Antibody Fv replacements against a Bacillaceae thioredoxin family protein

The binder, an antibody Fv, covered a largely nonpolar surface of a thioredoxin family protein from Bacillaceae. The patch took in the N-terminal strand, a neighbouring strand and the loop leading into it, and the C-terminal residue, with acidic side chains at its margins. All structures and binding outcomes here were computed, and none was measured.

Target sequence: MIIKVLGDDMRQCHHLEENINAAVEQAGVAAVVERLNEEEDILKYEVKSTPAVVIDDQVVSSGKLLTVKELKDLF

Starting Fv: VH: QVQLVQSGAEVKKPGASVKVSCETSGYTFTRYFISWVRQAPGHGLEWMGWIYVFTGLTNYAQKLQGRVTMTTDTSTSTAYMELRSLRSDDTAVYYCARTSNSYLAMIYWGQGTLVTVSS VL: DIQMTQSPSSVSASVGDRVTITCRASQGVRNYLAWFQHKPGKAPKLLIYAASNLQSGVPSRFSGSGSGTDFTLTISSLQPEDFATYYCQQSYFPRFTFGQGTRLEIK

The predicted pose of the binder on its target:
Amino acid sequence: MIIKVLGDDMRQCHHLEENINAAVEQAGVAAVVERLNEEEDILKYEVKSTPAVVIDDQVVSSGKLLTVKELKDLF
Amino acid sequence: QVQLVQSGAEVKKPGASVKVSCETSGYTFTRYFISWVRQAPGHGLEWMGWIYVFTGLTNYAQKLQGRVTMTTDTSTSTAYMELRSLRSDDTAVYYCARTSNSYLAMIYWGQGTLVTVSS
Amino acid sequence: DIQMTQSPSSVSASVGDRVTITCRASQGVRNYLAWFQHKPGKAPKLLIYAASNLQSGVPSRFSGSGSGTDFTLTISSLQPEDFATYYCQQSYFPRFTFGQGTRLEIK
């Protein structure tokens, strides 16, 4: 899966990326994580709020700092 | 138009190495996985590994760990697969394939490269 | 690595028959399951991705179903050009795996 973190808030997005990396490692899934912080890239997904998580081109969360457990359930 | 063009057939002796190239065009090279898949005569498809071009992150089939290296050259949009310490059972047709961004499905394939390993 | 086990290993069928091929994963792969058709001298062709999504340009007689560990490829009315070997493949775990293949012979 290709996981994208959408947002321009460095602290929120960094924390979310740490949780995603931990969830990927614990679940043992095929994944890479990309950060998208450019307005053009964020608008492409039409999210209501940031930070947002996109898995395989589908928005799975917006406006939430997901936990490791919540992320594993989305995998 | 997405296209993957592989290097030509090779004949090798046991113990040698082979490096197969996969030149890509028609898409943004850095944002996709490239998988390598082989088929030995009389056998099924065997996944060898993938590389995520943007980061250089790789994953290899367990049985090939230590013998295979997958690399890219972004200046030429080319992926490479090197297999070392060749054995006769490495005789196969080798394919490169580009994945989709959804479910990592292998949609676009190279034409295949025959590698023959014989004494 | 997880194992992908296909059944049957081979099948003979007539044009117009309904053919079903199954694939079992040793661990759950959600819907990260693809089906490929492979003919001698050609690259493999993607038929189904995400367990049930028909790839563009693939005839509608092909369908896929299942999730988790048990998956099915169905050809609703077999055509002469469907003579091939069929593979399932998982992309959920980092080291992808193919099934051993199912050879389909047309009577």
């Amino acid at each position: 899966m290709i996981i994208k973190v959408l947002g321009d808030d460095m602290r929120q997005c960094h924390h979310l990326e740490e949780n995603i990396n931990a969830a990927v490692e614990q679940a043992g899934v095929a994944a890479v994580v990309e950060r998208l912080n450019e307005e053009e890239d964020i608008l492409k997904y039409e999210v209501k709020s940031t930070p947002a998580v996109v898995i395989d081109d589908q928005v799975v969360s917006s406006g939430k700092l997901l936990t490791v457990k919540e992320l594993k359930d989305l995998f | 138009q997405v296209q993957l063009v592989q290097s030509g057939a090779e004949v090798k002796k046991p113990g040698a190495s082979v490096k197969v190239s996969c030149e890509t065009s028609g898409y943004t090279f850095t944002r996709y996985f490239i998988s390598w898949v082989r088929q030995a005569p009389g056998h099924g498809l065997e996944w060898m590994g993938w590389i995520y071009v943007f980061t250089g992150l790789t994953n290899y089939a367990q049985k090939l760990q230590g013998r295979v290296t997958m690399t890219t050259d972004t200046s030429t949009s080319t992926a490479y697969m090197e297999l070392r310490s060749l054995r006769s059972d490495d005789t196969a047709v080798y394919y490169c394939a580009r994945t989709s961004n959804s479910y990592l499905a292998m949609i676009y394939w190279g034409q295949g490269t025959l590698v023959t390993v014989s004494s | 690595d997880i194992q992908m086990t296909q059944s049957p290993s081979s099948v003979s069928a007539s044009v117009g028959d309904r053919v079903t091929i199954t694939c079992r994963a040793s661990q759950g792969v959600r819907n990260y399951l693809a089906w490929f058709q492979h003919k001698p001298g050609k690259a493999p062709k993607l038929l189904i991705y995400a367990a049930s999504n028909l790839q563009s340009g693939v005839p509608s007689r092909f369908s896929g179903s299942g999730s988790g560990t048990d998956f099915t490829l169905t050809i609703s009315s077999l055509q002469p050009e469907d003579f091939a070997t069929y593979y399932c493949q998982q992309s959920y775990f980092p080291r992808f795996t193919f099934g051993q293949g199912t050879r389909l012979e047309i009577k």

Binder residues are labelled VH or VL, and unlabelled residues belong to the target. Numbering is sequential along each chain. Each mutant was compared with the parent sequence, meaning the best design up to that point.

1. Assuming the binder acquired VH Y52->S, the complex was predicted to be less stable. In the parent, this CDR-H2 tyrosine lay against V32 and hydrogen-bonded to E34. The mutant could not be placed reliably on the target. Serine has a hydroxyl too, but probably lacked the reach for E34 and the bulk to cover V32.

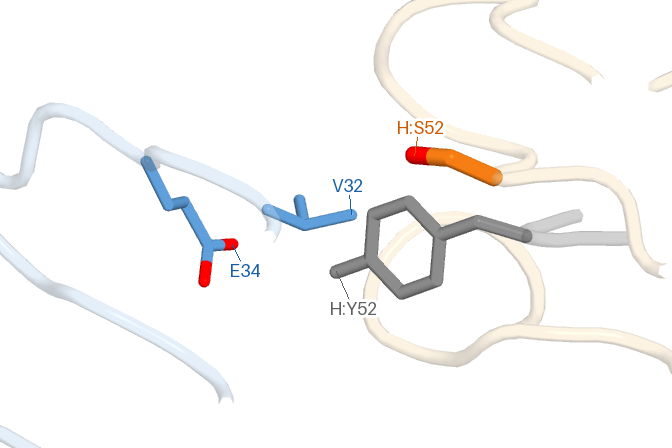
VH Y52->S beside target V32 and E34, with the old side chain gray, the new one orange and target residues blue. Dashes in these pictures mark polar contacts in a single prediction; the text counts only contacts that most of the models share.

2. The mutant VL Y32->V gave a predicted loss of affinity. The CDR-L1 tyrosine had rested on M1 and D56 and made a hydrogen bond to the latter. No dependable binding mode emerged with valine, which is shorter and has no side-chain donor to offer an aspartate.

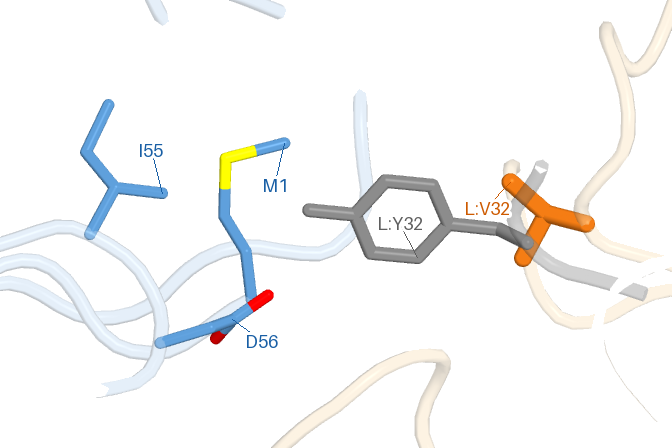
VL Y32->V with target M1, I55 and D56.

3. When the binder carried VL Y92->I, its modelled affinity fell. This CDR-L3 tyrosine had packed against M1, V29 and F75 while its backbone hydrogen-bonded to that of A30. The mutant's placement was uncertain. Isoleucine is hydrophobic, but its branched shape may have been a poor substitute for a flat ring spanning three side chains.

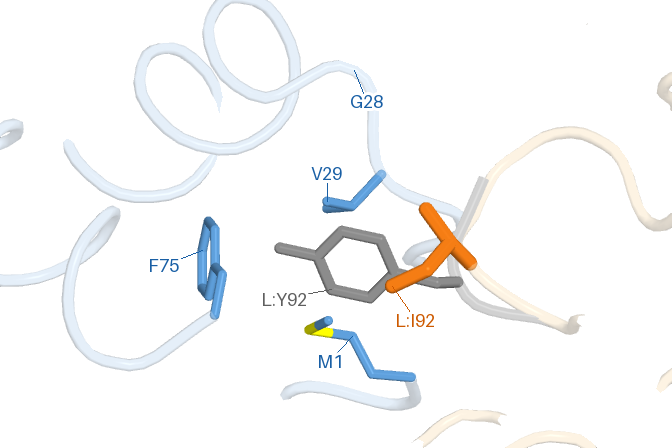
VL Y92->I laid onto the parent's pose, with target M1, G28, V29 and F75.

4. With VL Y92->H, predicted binding weakened, and again no trustworthy pose was found. Histidine kept an aromatic ring, but a smaller and more polar one, which presumably suited the greasy cluster of M1, V29 and F75 less well.

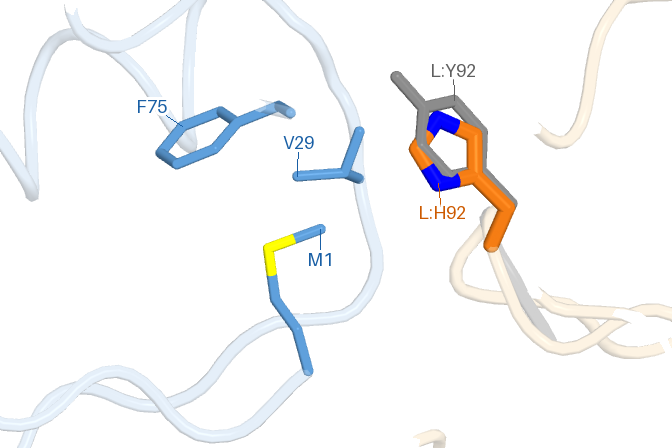
VL Y92->H with target M1, V29 and F75.

5. VL Y92->T was expected to weaken the complex, and left the binding mode unresolved. Threonine offered a hydroxyl but little of the surface that tyrosine had laid against M1, V29 and F75. The three replacements together suggested a need for a large, mostly nonpolar ring.

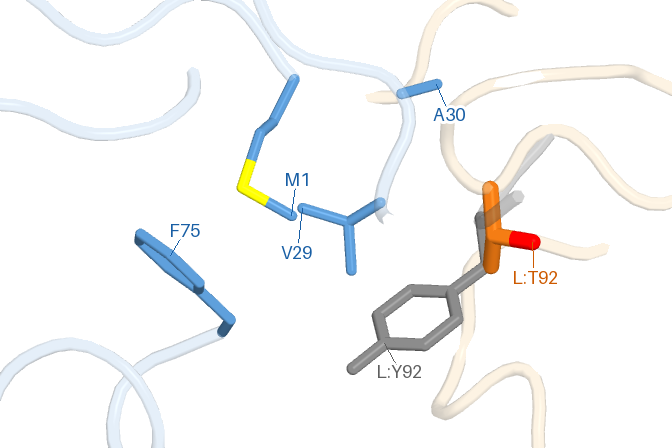
VL Y92->T laid onto the parent's pose, with target M1, V29, A30 and F75.

6. For VH L104->H, computed affinity decreased relative to the parent sequence. The CDR-H3 leucine had sat against M1 and I2, whereas the mutant had no well-defined position on the target. A polar imidazole was probably costly to bury against those two hydrophobic side chains.

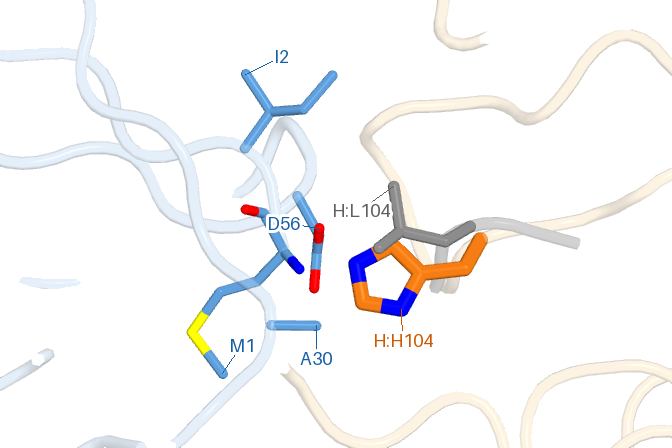
VH L104->H laid onto the parent's pose, with target M1, I2, A30 and D56.

7. Once the binder acquired VL P94->A, the complex was predicted to be far more stable. The CDR-L3 proline had leaned on the loop of G28, V29 and A30. Alanine instead formed a backbone-to-backbone hydrogen bond with G28, while VH W50, VH L104 and VL F96 all gained packing on A30. Proline has no amide hydrogen and restricts the backbone, so its removal plausibly freed a donor and let the surrounding loops settle closer. This mutant became the parent sequence.

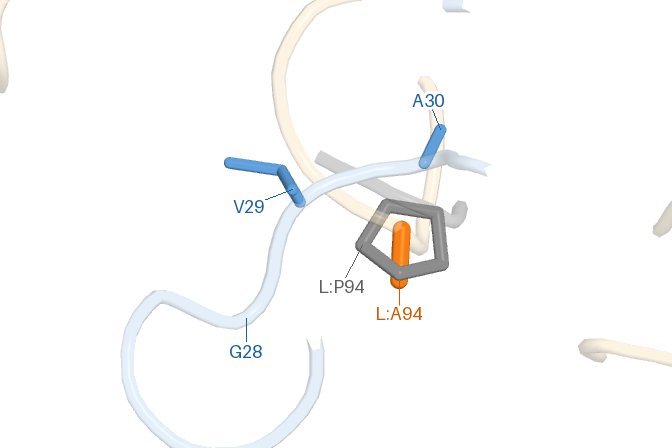
VL P94->A with target G28, V29 and A30.

8. VL F93->G brought a predicted drop in affinity. The CDR-L3 phenylalanine had only grazed A27 through A30, and glycine still grazed G28 through A30, so the contacts did little to explain the result. Glycine may have loosened the backbone between VL Y92 and VL A94, both of which hydrogen-bonded to the target.

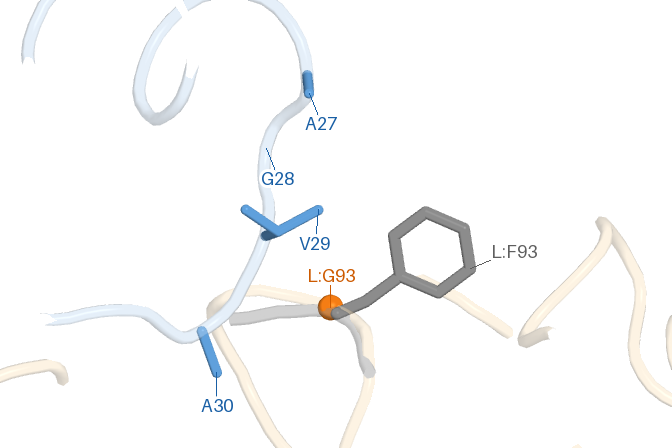
VL F93->G with target A27, G28, V29 and A30.

9. When the binder carried VH N101->R, its modelled affinity rose. The CDR-H3 asparagine had packed against I2, whereas arginine reached E34 and formed a salt bridge. A long, positive side chain suited this acidic margin, and the charge pairing apparently outweighed the loss of a contact between VH F33 and I2. The replacement joined VL P94->A in the parent sequence.

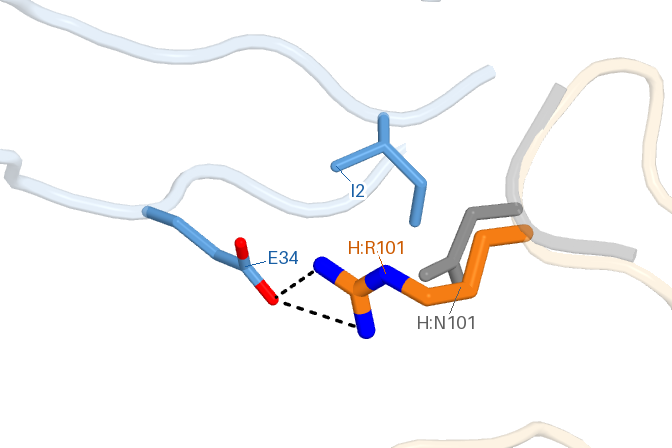
VH N101->R with target I2 and E34.

10. With VH I107->E, binding was predicted to weaken. Neither side chain at this CDR-H3 position made lasting contact with the target. Elsewhere, VH S102 gained a backbone hydrogen bond with M1, but VH Y52 lost its hydrogen bond to E34 and VL F96 came away from A30. The new charge may have shifted the loop and disturbed the interface indirectly.

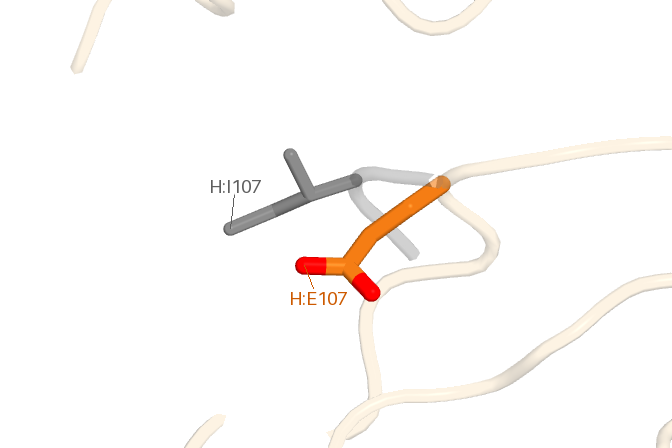
VH I107->E, with no target residue near enough to be drawn.

11. VH Y52->M was expected to weaken the complex greatly. Methionine preserved the packing on V32 but could not make the hydrogen bond to E34. Taken with the serine mutant, this suggested that neither nonpolar bulk nor a short hydroxyl was enough. Tyrosine supplied both a packing surface and a donor at the necessary distance.

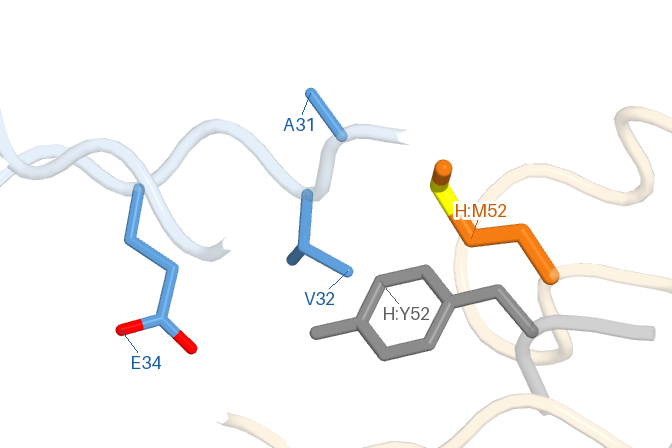
VH Y52->M with target A31, V32 and E34.

12. For VH R31->S, computed affinity roughly matched that of the parent sequence, which was kept. This CDR-H1 arginine had formed a salt bridge with E34 in the starting design but by now only brushed it, and serine made no steady contact. With VH R101 already paired to E34, a second arginine seemed to add little.

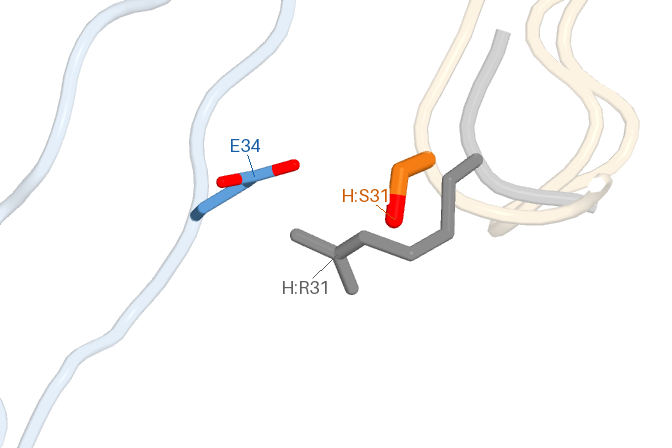
VH R31->S with target E34.

13. Assuming the binder acquired VL Y92->F, the complex was predicted to be about as stable as before. Phenylalanine retained the packing on M1, V29 and F75 and the backbone bond with A30. It lacked only a hydrogen bond that tyrosine made to the F75 backbone in this parent. Set against isoleucine, histidine and threonine, it suggested that the six-membered ring mattered and the hydroxyl was dispensable. The parent kept its tyrosine.

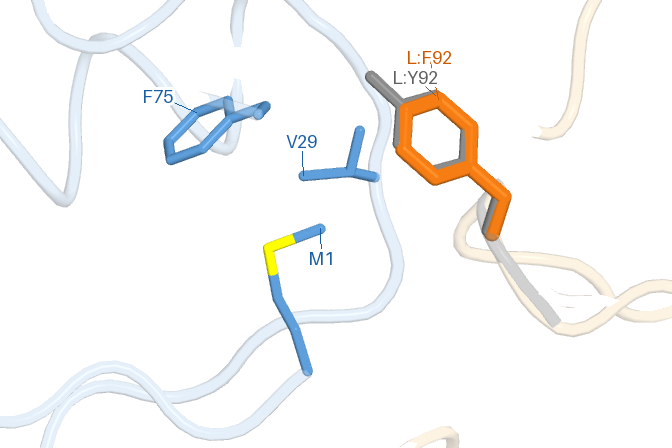
VL Y92->F with target M1, V29 and F75.

14. VH F54->G gave a predicted gain in affinity. Neither residue at this CDR-H2 position engaged the target consistently, so contacts offered no explanation. Glycine may have eased the turn next to VH Y52. The replacement was carried into the parent sequence.

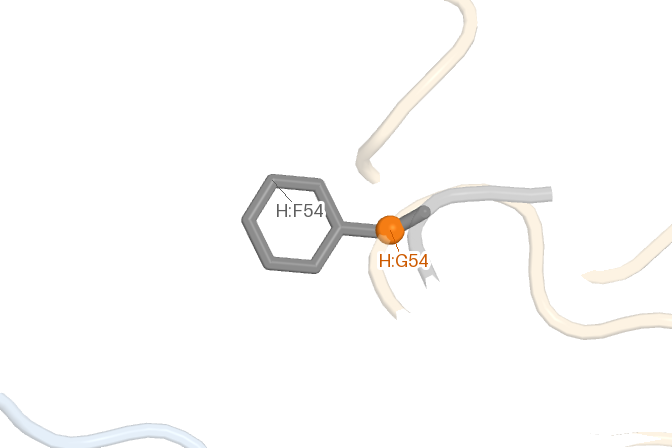
VH F54->G, with no target residue near enough to be drawn.

15. When the binder carried VL R30->L, its modelled affinity fell. The CDR-L1 arginine had hydrogen-bonded to the backbone of F75, and leucine made only glancing contact with that residue. Although F75 has a hydrophobic side chain, this position apparently needed a long donor for its exposed backbone.

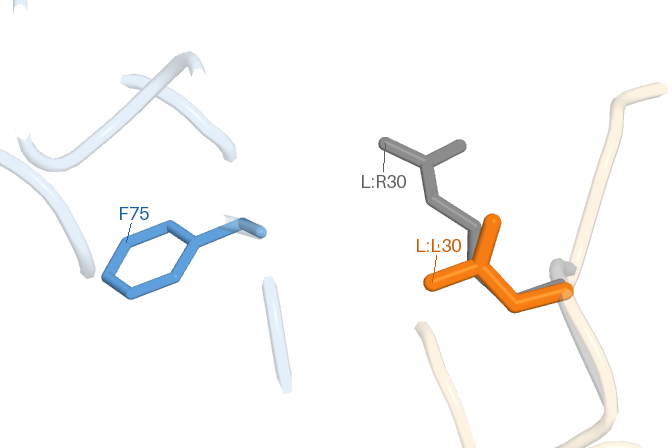
VL R30->L with target F75.

The best design overall was mutant 14, which combined VL P94->A, VH N101->R and VH F54->G. It was predicted to bind far better than the starting Fv, and its interface was modelled with confidence.

Final Fv: VH: QVQLVQSGAEVKKPGASVKVSCETSGYTFTRYFISWVRQAPGHGLEWMGWIYVGTGLTNYAQKLQGRVTMTTDTSTSTAYMELRSLRSDDTAVYYCARTSRSYLAMIYWGQGTLVTVSS VL: DIQMTQSPSSVSASVGDRVTITCRASQGVRNYLAWFQHKPGKAPKLLIYAASNLQSGVPSRFSGSGSGTDFTLTISSLQPEDFATYYCQQSYFARFTFGQGTRLEIK

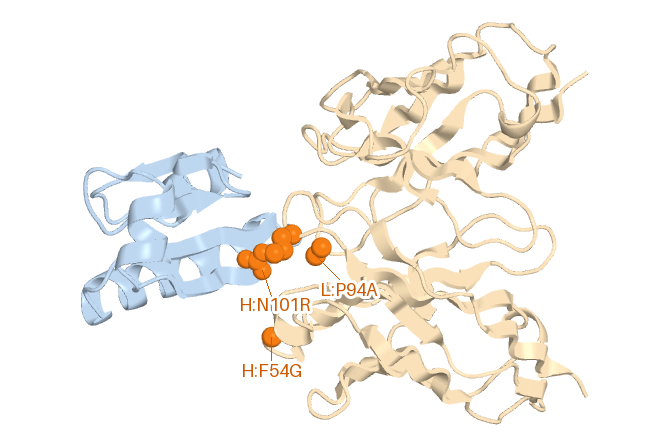
The whole final complex, with the target pale blue, the binder pale orange and side chains that differ from the start as orange spheres.

On the light-chain side, the predictions favored a large, mostly nonpolar ring at VL 92, tyrosine or phenylalanine, against M1, V29 and F75. They also favored alanine over proline at VL 94, giving a backbone bond to G28. Long hydrogen-bond donors suited the margins, with VL Y32 at D56 and VL R30 at the F75 backbone.

On the heavy-chain side, they favored tyrosine at VH 52 to cover V32 and reach E34, and arginine at VH 101 to pair with E34, even though it lay near the like charge of K4 in the final model. Leucine was preferred to histidine at VH 104, which ended up against A30 alongside VH W50 and VL F96.

The predictions went against small or polar substitutes on the nonpolar patch, and against removing the donors at VH 52, VL 30 and VL 32. Positions with little or no contact also mattered: glycine was favored at VH 54, whereas glycine at VL 93 and glutamate at VH 107 were disfavored.